Researcher: The target is a bacterial toxin, with this sequence: MLSYRLSKRAEKDLGNIAVYSIQNFGLRQARLYRDGLFKTFDMICEFPMIGSDQNHIKKNVRRQVYESHSIYYRIDANAIFILRILGPGEDPLRHLT

The starting nanobody, numbered sequentially along its chain, is: QVQLQESGGGLVQPGGSLRLSCAASGFTDRVFASYWVRQAPEKGLEWVSVIDDDDGNKYYADSVKGRFTVSRDNAKNTLYLQMNSLKPEDAAQYYCAKIILSSRYYFGDVRGQGTQVTVSS

Here is the predicted structure of the unmutated complex.
């Protein structure tokens, strides 16, 4: 099973999601949402090809959806690199380049 | 290990002010957000204020907006909550918390023991 790493921008994306979730849904729901995101990262590590191919945006990038967010990642030499975690209305062309 | 310790609670009259402090120690992990929550008797936890640790933006629950101010002193690793115009409904146990990445597989909260705020006439 592959491991995963988060880009610095993906770490920031997680922080923004956490703050937004607390403000809009409260602490309990914010924690459940984060748990689901990290479970999805584990699923990507188990099945690296599960995300849809995004070559039209950037070579070797794949996309997996969790609820209202899209997880953009690439498969490095036996590791998953989480590039971005983008929400509704965030243009992947703008945020991946 | 990582620890958060709140202080500055006490008894205050309605309309009064208190300043809560949250001293942090042992943090080697990246912190994404710092926040205050409170719990009144027989109620769930209610978020009060959040500060985004990367950009410093501050957010407040509607019930405290305009009355409470969150701030931090990075040199002292201390988070503050200035509470003005206190009301009886603000009486609660107040906790500070931080959202951290403690390993590449974990993104979770650390919370202190709390400090009591009592508002009585």
């Amino acid at each position: 099973m592959l491991s995963y790493r988060l880009s610095k921008r993906a770490e920031k994306d997680l922080g923004n999601i956490a703050v937004y979730s607390i403000q809009n849904f409260g602490l309990r729901q914010a924690r459940l949402y984060r748990d689901g995101l990290f479970k999805t990262f584990d699923m990507i590590c188990e099945f690296p090809m599960i995300g849809s191919d995004q070559n039209h945006i950037k070579k070797n990038v794949r996309r997996q959806v969790y609820e209202s967010h899209s997880i953009y990642y690439r498969i490095d030499a036996n590791a998953i690199f989480i590039l971005r975690i983008l929400g509704p209305g965030e243009d992947p062309l703008r945020h991946l380049t | 290990q990582v620890q958060l310790q709140e202080s500055g609670g006490g008894l205050v009259q309605p309309g009064g002010s208190l300043r809560l402090s949250c001293a942090a120690s042992g943090f080697t992990d990246r912190v994404f957000a710092s926040y205050w929550v409170r719990q009144a008797p027989e109620k769930g936890l209610e978020w009060v204020s959040v500060i985004d640790d990367d950009d410093g933006n501050k957010y407040y629950a509607d019930s405290v907006k305009g009355r409470f101010t969150v701030s931090r002193d990075n040199a002292k690793n201390t988070l503050y909550l200035q509470m003005n115009s206190l009301k009886p409904e603000d009486a609660a146990q107040y906790y500070c918390a931080k959202i951290i990445l403690s390993s590449r597989y974990y993104f979770g909260d650390v919370r202190g023991q709390g400090t009591q705020v009592t508002v009585s006439s």

Modeller: All structures and changes in binding discussed here are computed predictions, not laboratory measurements.

Researcher: What does D109E, in the binder's CDR3, do?

Modeller: It is expected to give a weaker binder, so the starting design remains our template, the best so far. D109 forms salt bridges with the toxin's R31 and R34, whereas the glutamate variant has no reliable pose. The charge is unchanged, which suggests that the extra methylene spoils the fit.

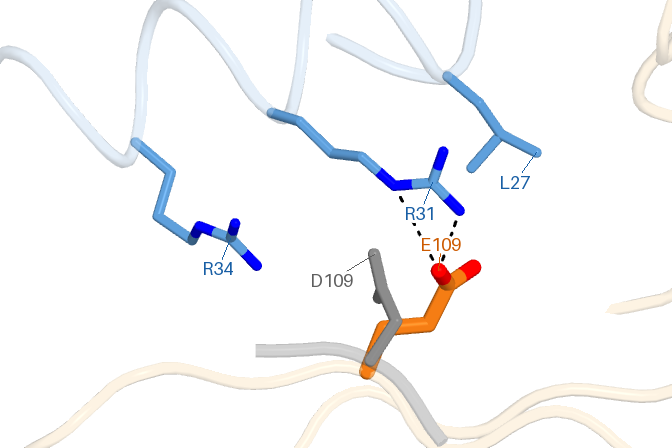
D109E near toxin L27, R31 and R34, with the old side chain gray, the new one orange and toxin residues blue. Here and below, any dashes link polar atoms that lie close in one sampled model; a bond that most other predictions lack is treated as absent in the text.

Researcher: And the same swap in CDR2, D54E?

Modeller: It underperforms in silico and is dropped. D54 rests against toxin K12 and pairs with its charge. With glutamate the binder's placement becomes uncertain, so side-chain length may matter here too.

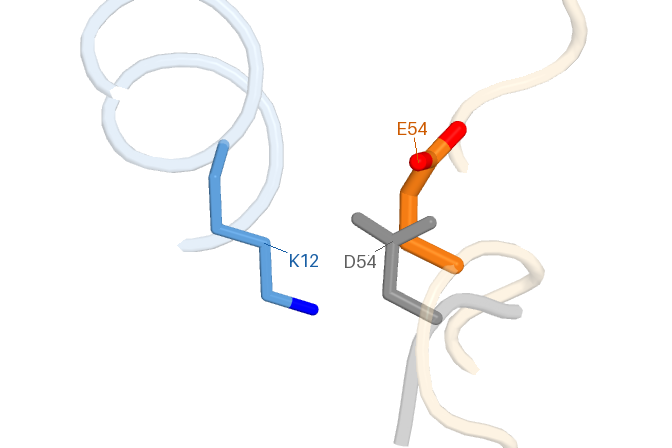
D54E beside toxin K12.

Researcher: What about R104A+Y105F in CDR3?

Modeller: The pair is predicted to be tolerated, with no real gain, and the template stays. Binder R104 hydrogen-bonds to toxin S3 and, through the backbone, to Y4; alanine holds neither contact. Y105 lies against both residues, while phenylalanine keeps only Y4. These contacts near the toxin's N-terminus seem to contribute little.

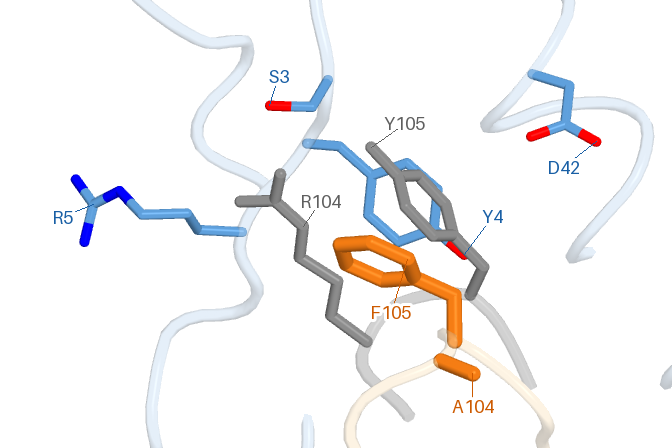
R104A+Y105F with toxin S3, Y4, R5 and D42.

Researcher: How does R30S in CDR1 fare?

Modeller: It is computed to be unfavorable and is not kept. R30 sits near the like charge of toxin K8 but also forms a salt bridge with E11. The serine variant cannot be placed with confidence, so I can only infer that the attraction outweighs the repulsion.

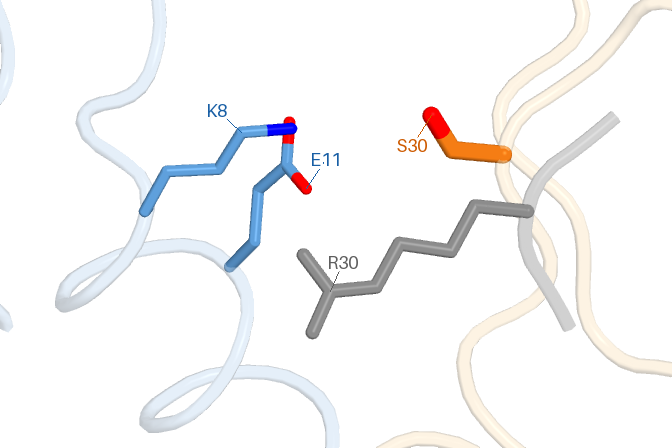
R30S near toxin K8 and E11.

Researcher: What happens with Y106R in CDR3?

Modeller: This variant outperforms the template in silico and replaces it. The tyrosine has no stable partner, whereas arginine reaches toxin D42, and that new salt bridge is the likely reason. Nearby, binder Y105 trades its contact with toxin S3 for R5 and gains a backbone hydrogen bond to Y4. Binder D52 also takes over from V50 against toxin V19.

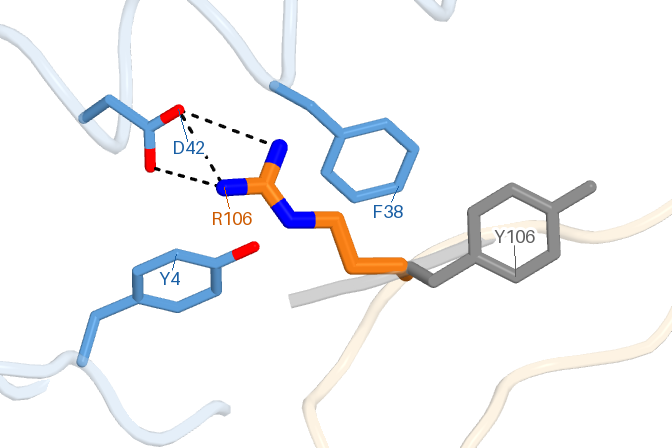
Y106R with toxin Y4, F38 and D42.

Researcher: With R106 in place, what does D55R in CDR2 do?

Modeller: It is predicted to be damaging, so D55 stays. Although D55 pairs with toxin K12 in the starting design, it has no persistent contact in this template, and neither does arginine. Binder V50 replaces D52 against toxin V19. The contacts don't clearly explain the loss, though a positive charge near K12 may be unwelcome.

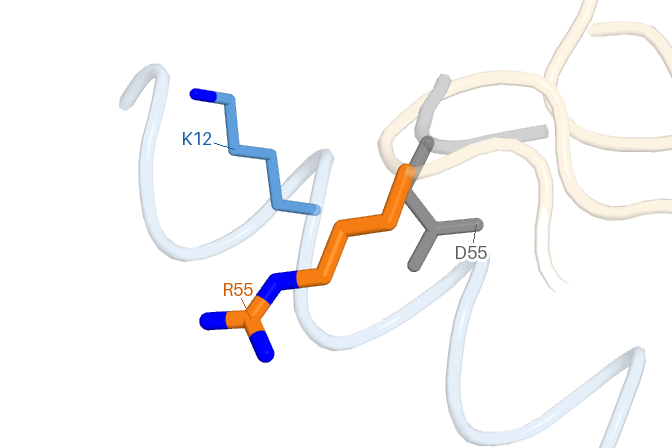
D55R near toxin K12.

Researcher: And F32L in CDR1?

Modeller: That swap is computed to be favorable and joins the template. Phenylalanine lies against E11 and G15 on a toxin helix; leucine meets L14 and G15, and binder V50 regains toxin V19. Exchanging a charged neighbor for a hydrophobic one plausibly gives this nonpolar position a better seat.

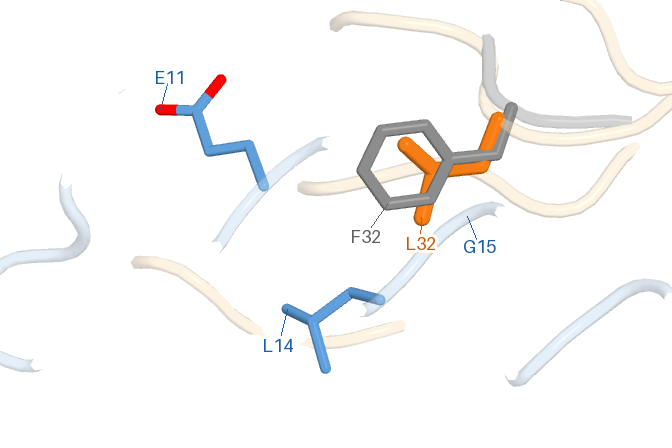
F32L with toxin E11, L14 and G15.

Researcher: What does D52Y do in CDR2?

Modeller: The variant is expected to be a much weaker binder and is discarded. D52 sits against toxin V19, and with tyrosine no dependable pose emerges. The ring may simply be too large for the space beside the helix.

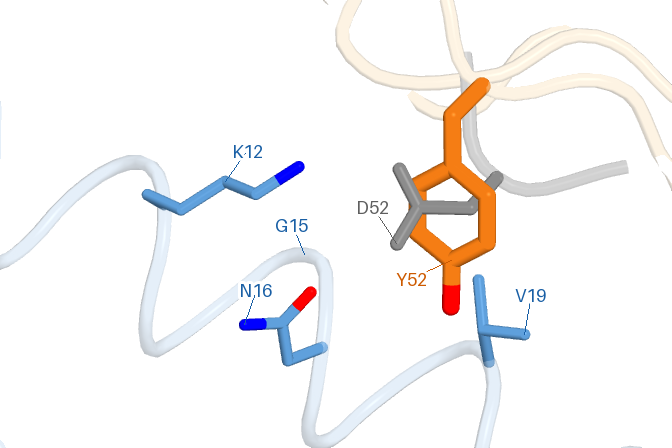
D52Y with toxin K12, G15, N16 and V19.

Researcher: How does R30S behave on the current template?

Modeller: It underperforms in silico again, and R30 is retained. Arginine pairs with toxin E11, while the short, neutral serine makes no lasting contact. A loss in two backgrounds supports the idea that this salt bridge matters.

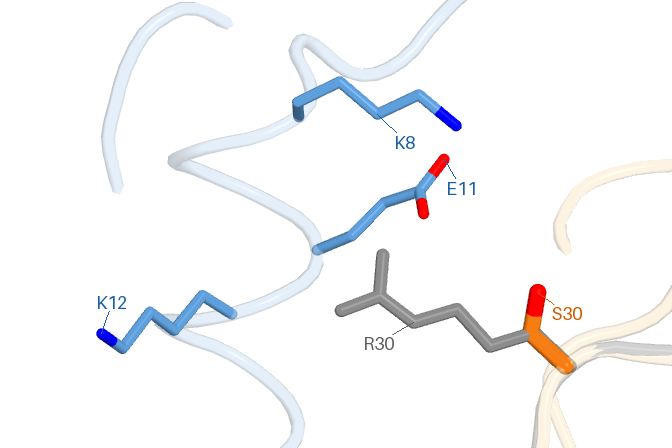
R30S with toxin K8, E11 and K12.

Researcher: What about Y105G in CDR3?

Modeller: It is computed to be about neutral, leaving the template unchanged. Y105 lies along Y4, R5 and L6 of a toxin strand and makes a backbone hydrogen bond to Y4. Glycine gives up the packing but keeps the bond, which needs no side chain. The ring appears dispensable.

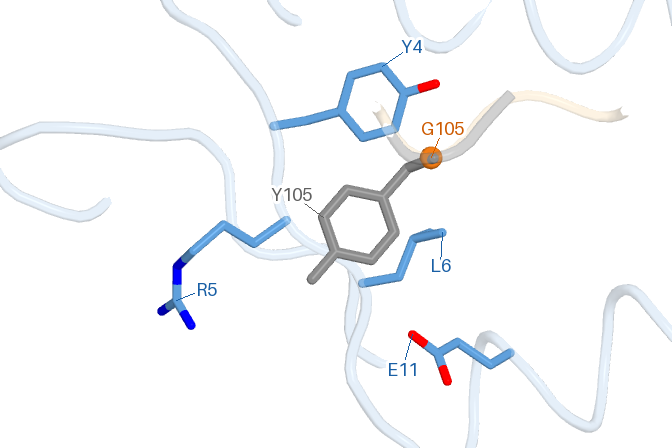
Y105G beside toxin Y4, R5, L6 and E11.

Researcher: And Y35K in CDR1?

Modeller: It is predicted to be severely damaging, so Y35 stays. The tyrosine covers toxin I22 and L27, and the lysine variant has no trustworthy pose. Putting a charge against those hydrophobic residues probably costs both packing and hydration.

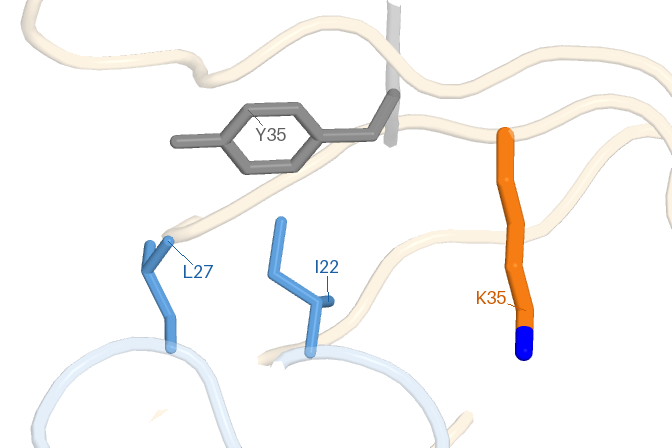
Y35K with toxin I22 and L27.

Researcher: Back in CDR3, what does R106N do?

Modeller: A weaker binder is expected, and the swap is not adopted. In this template R106 leans on toxin F38 as well as pairing with D42. Asparagine, shorter and uncharged, holds neither, which points to the value of arginine's reach and charge.

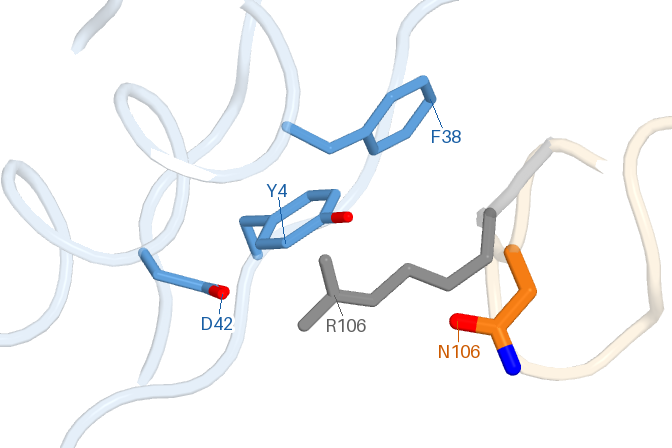
R106N near toxin Y4, F38 and D42.

Researcher: And R106W at the same position?

Modeller: It underperforms by a wide margin in silico, so R106 remains. Tryptophan touches toxin L14, A18, R34 and F38 and makes a backbone hydrogen bond to R34, but the D42 salt bridge is gone. Binder D52 gains a salt bridge with toxin K12, and binder Y105 loses toxin L6. The tryptophan lands on the patch that binder F107 uses in the template, so it may distort the loop. Its added contacts evidently do not compensate.

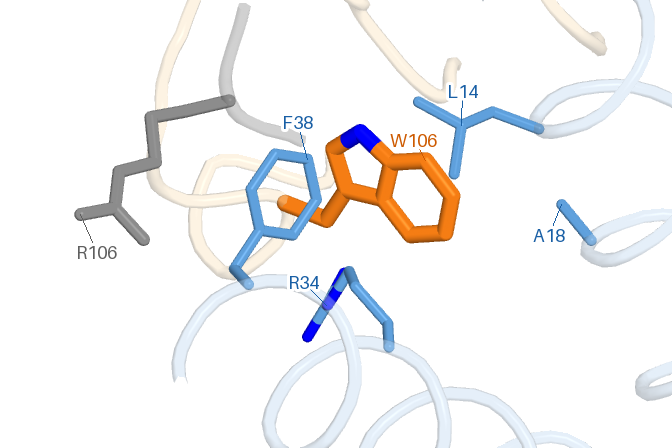
R106W with toxin L14, A18, R34 and F38, the old binder laid onto the new pose.

Researcher: How does D109Y in CDR3 turn out?

Modeller: It is computed to be strongly unfavorable and is set aside. Tyrosine cannot replace aspartate's salt bridges to toxin R31 and R34, and the variant's pose is uncertain. Taken with D109E, this suggests that the site needs both a negative charge and a short side chain.

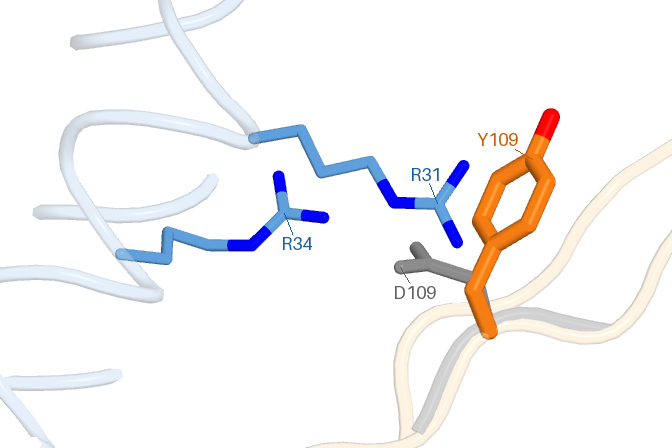
D109Y near toxin R31 and R34, the variant laid onto the earlier design's pose.

Researcher: What about D52N+S102T, in CDR2 and CDR3?

Modeller: Together they are predicted to be advantageous, and both enter the template. Asparagine keeps aspartate's contact with toxin V19 and adds a hydrogen bond to N16; its amide can donate such bonds as well as accept them. Neither serine nor threonine at binder position 102 steadily touches the toxin. The new bond is a plausible explanation, but this variant cannot separate the swaps.

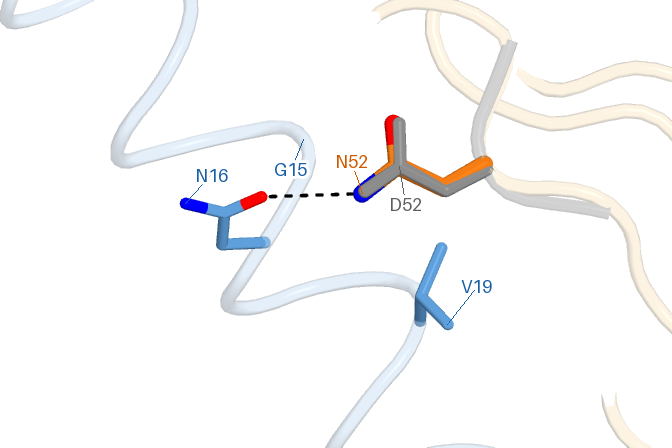
D52N with toxin G15, N16 and V19.

Researcher: And F107L in CDR3?

Modeller: This variant is expected to be a stronger binder and becomes the template. Phenylalanine contacts toxin L14, A18, R34 and F38, while leucine keeps only R34 and F38. Binder Y35 also loses toxin I22. The contacts don't account for the gain, although a smaller hydrophobic side chain might settle more easily against the helices.

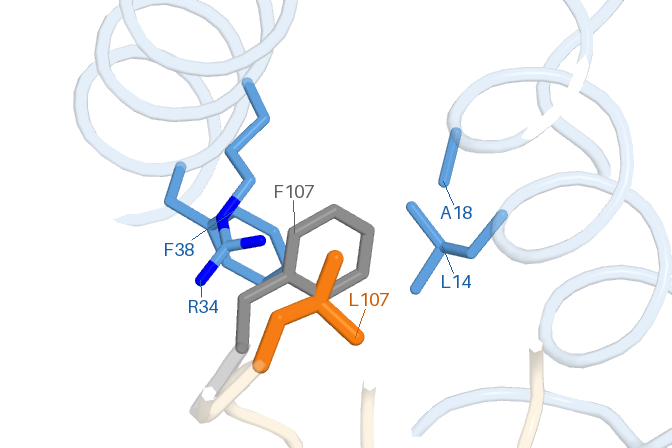
F107L with toxin L14, A18, R34 and F38.

Researcher: What does N52D+G108S do, in CDR2 and CDR3?

Modeller: It performs about level with the template in silico and is not carried forward. Aspartate keeps toxin V19 but loses the bond to N16, and binder W47 loses its hydrogen bond to the backbone of toxin I22. Binder position 108 only grazes toxin R34, as glycine or serine. Unless serine offsets a loss, the N16 bond matters little here, so N52 alone cannot be credited with the earlier gain.

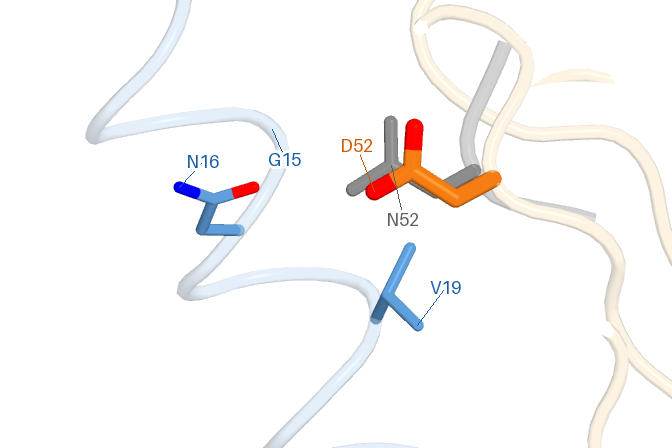
N52D with toxin G15, N16 and V19.

Researcher: How does Y35W in CDR1 fare?

Modeller: It is predicted to be highly damaging, and the template keeps Y35. Tyrosine now touches only toxin L27, while tryptophan reaches both I22 and L27, so the contacts alone don't explain the drop. The larger ring may fit poorly, or the tyrosine hydroxyl may be missed.

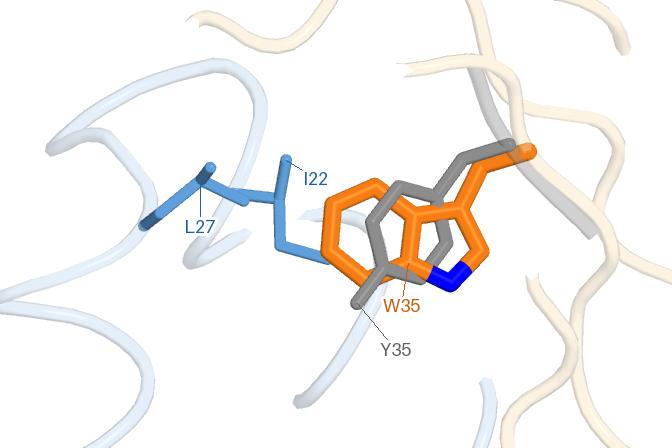
Y35W beside toxin I22 and L27.

Researcher: Which design is best overall?

Modeller: The one carrying F32L+D52N+S102T+Y106R+F107L. It is expected to be a much stronger binder than the starting nanobody, and its interface is predicted with confidence.

Its sequence is: QVQLQESGGGLVQPGGSLRLSCAASGFTDRVLASYWVRQAPEKGLEWVSVINDDDGNKYYADSVKGRFTVSRDNAKNTLYLQMNSLKPEDAAQYYCAKIILTSRYRLGDVRGQGTQVTVSS

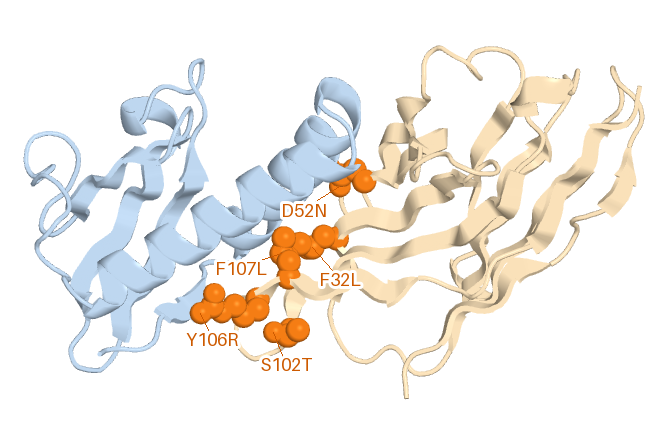
The final complex, with the toxin pale blue, the binder pale orange and side chains that differ from the start as orange spheres.

Researcher: So what does this toxin want from a binder?

Modeller: The predictions favor matched charges around a hydrophobic helical surface. On the binder, that means arginine at 30 for toxin E11, arginine at 106 for toxin D42, aspartate at 109 for toxin R31 and R34, and aspartate at 54 beside toxin K12.

For packing, they favor leucine over phenylalanine at both 32, against toxin L14 and G15, and 107, against toxin R34 and F38. Tyrosine is preferred at 35, over toxin L27, and a small polar residue, asparagine or aspartate, suits 52 beside toxin V19. Binder V37, W47, V50 and Y59 also cover the toxin's V19, I22, Q23 and L27 in the model, and binder L101 meets toxin L6 and E11, but no variant tests those positions. The side chains at binder 104 and 105 appear to matter less.

The predictions argue against lengthening the aspartates at 54 and 109, removing the charges at 30, 106 or 109, and placing a positive charge at 35 or 55. They also strongly disfavor tyrosine at 52 or 109 and tryptophan at 35 or 106, even where the larger ring touches more of the toxin.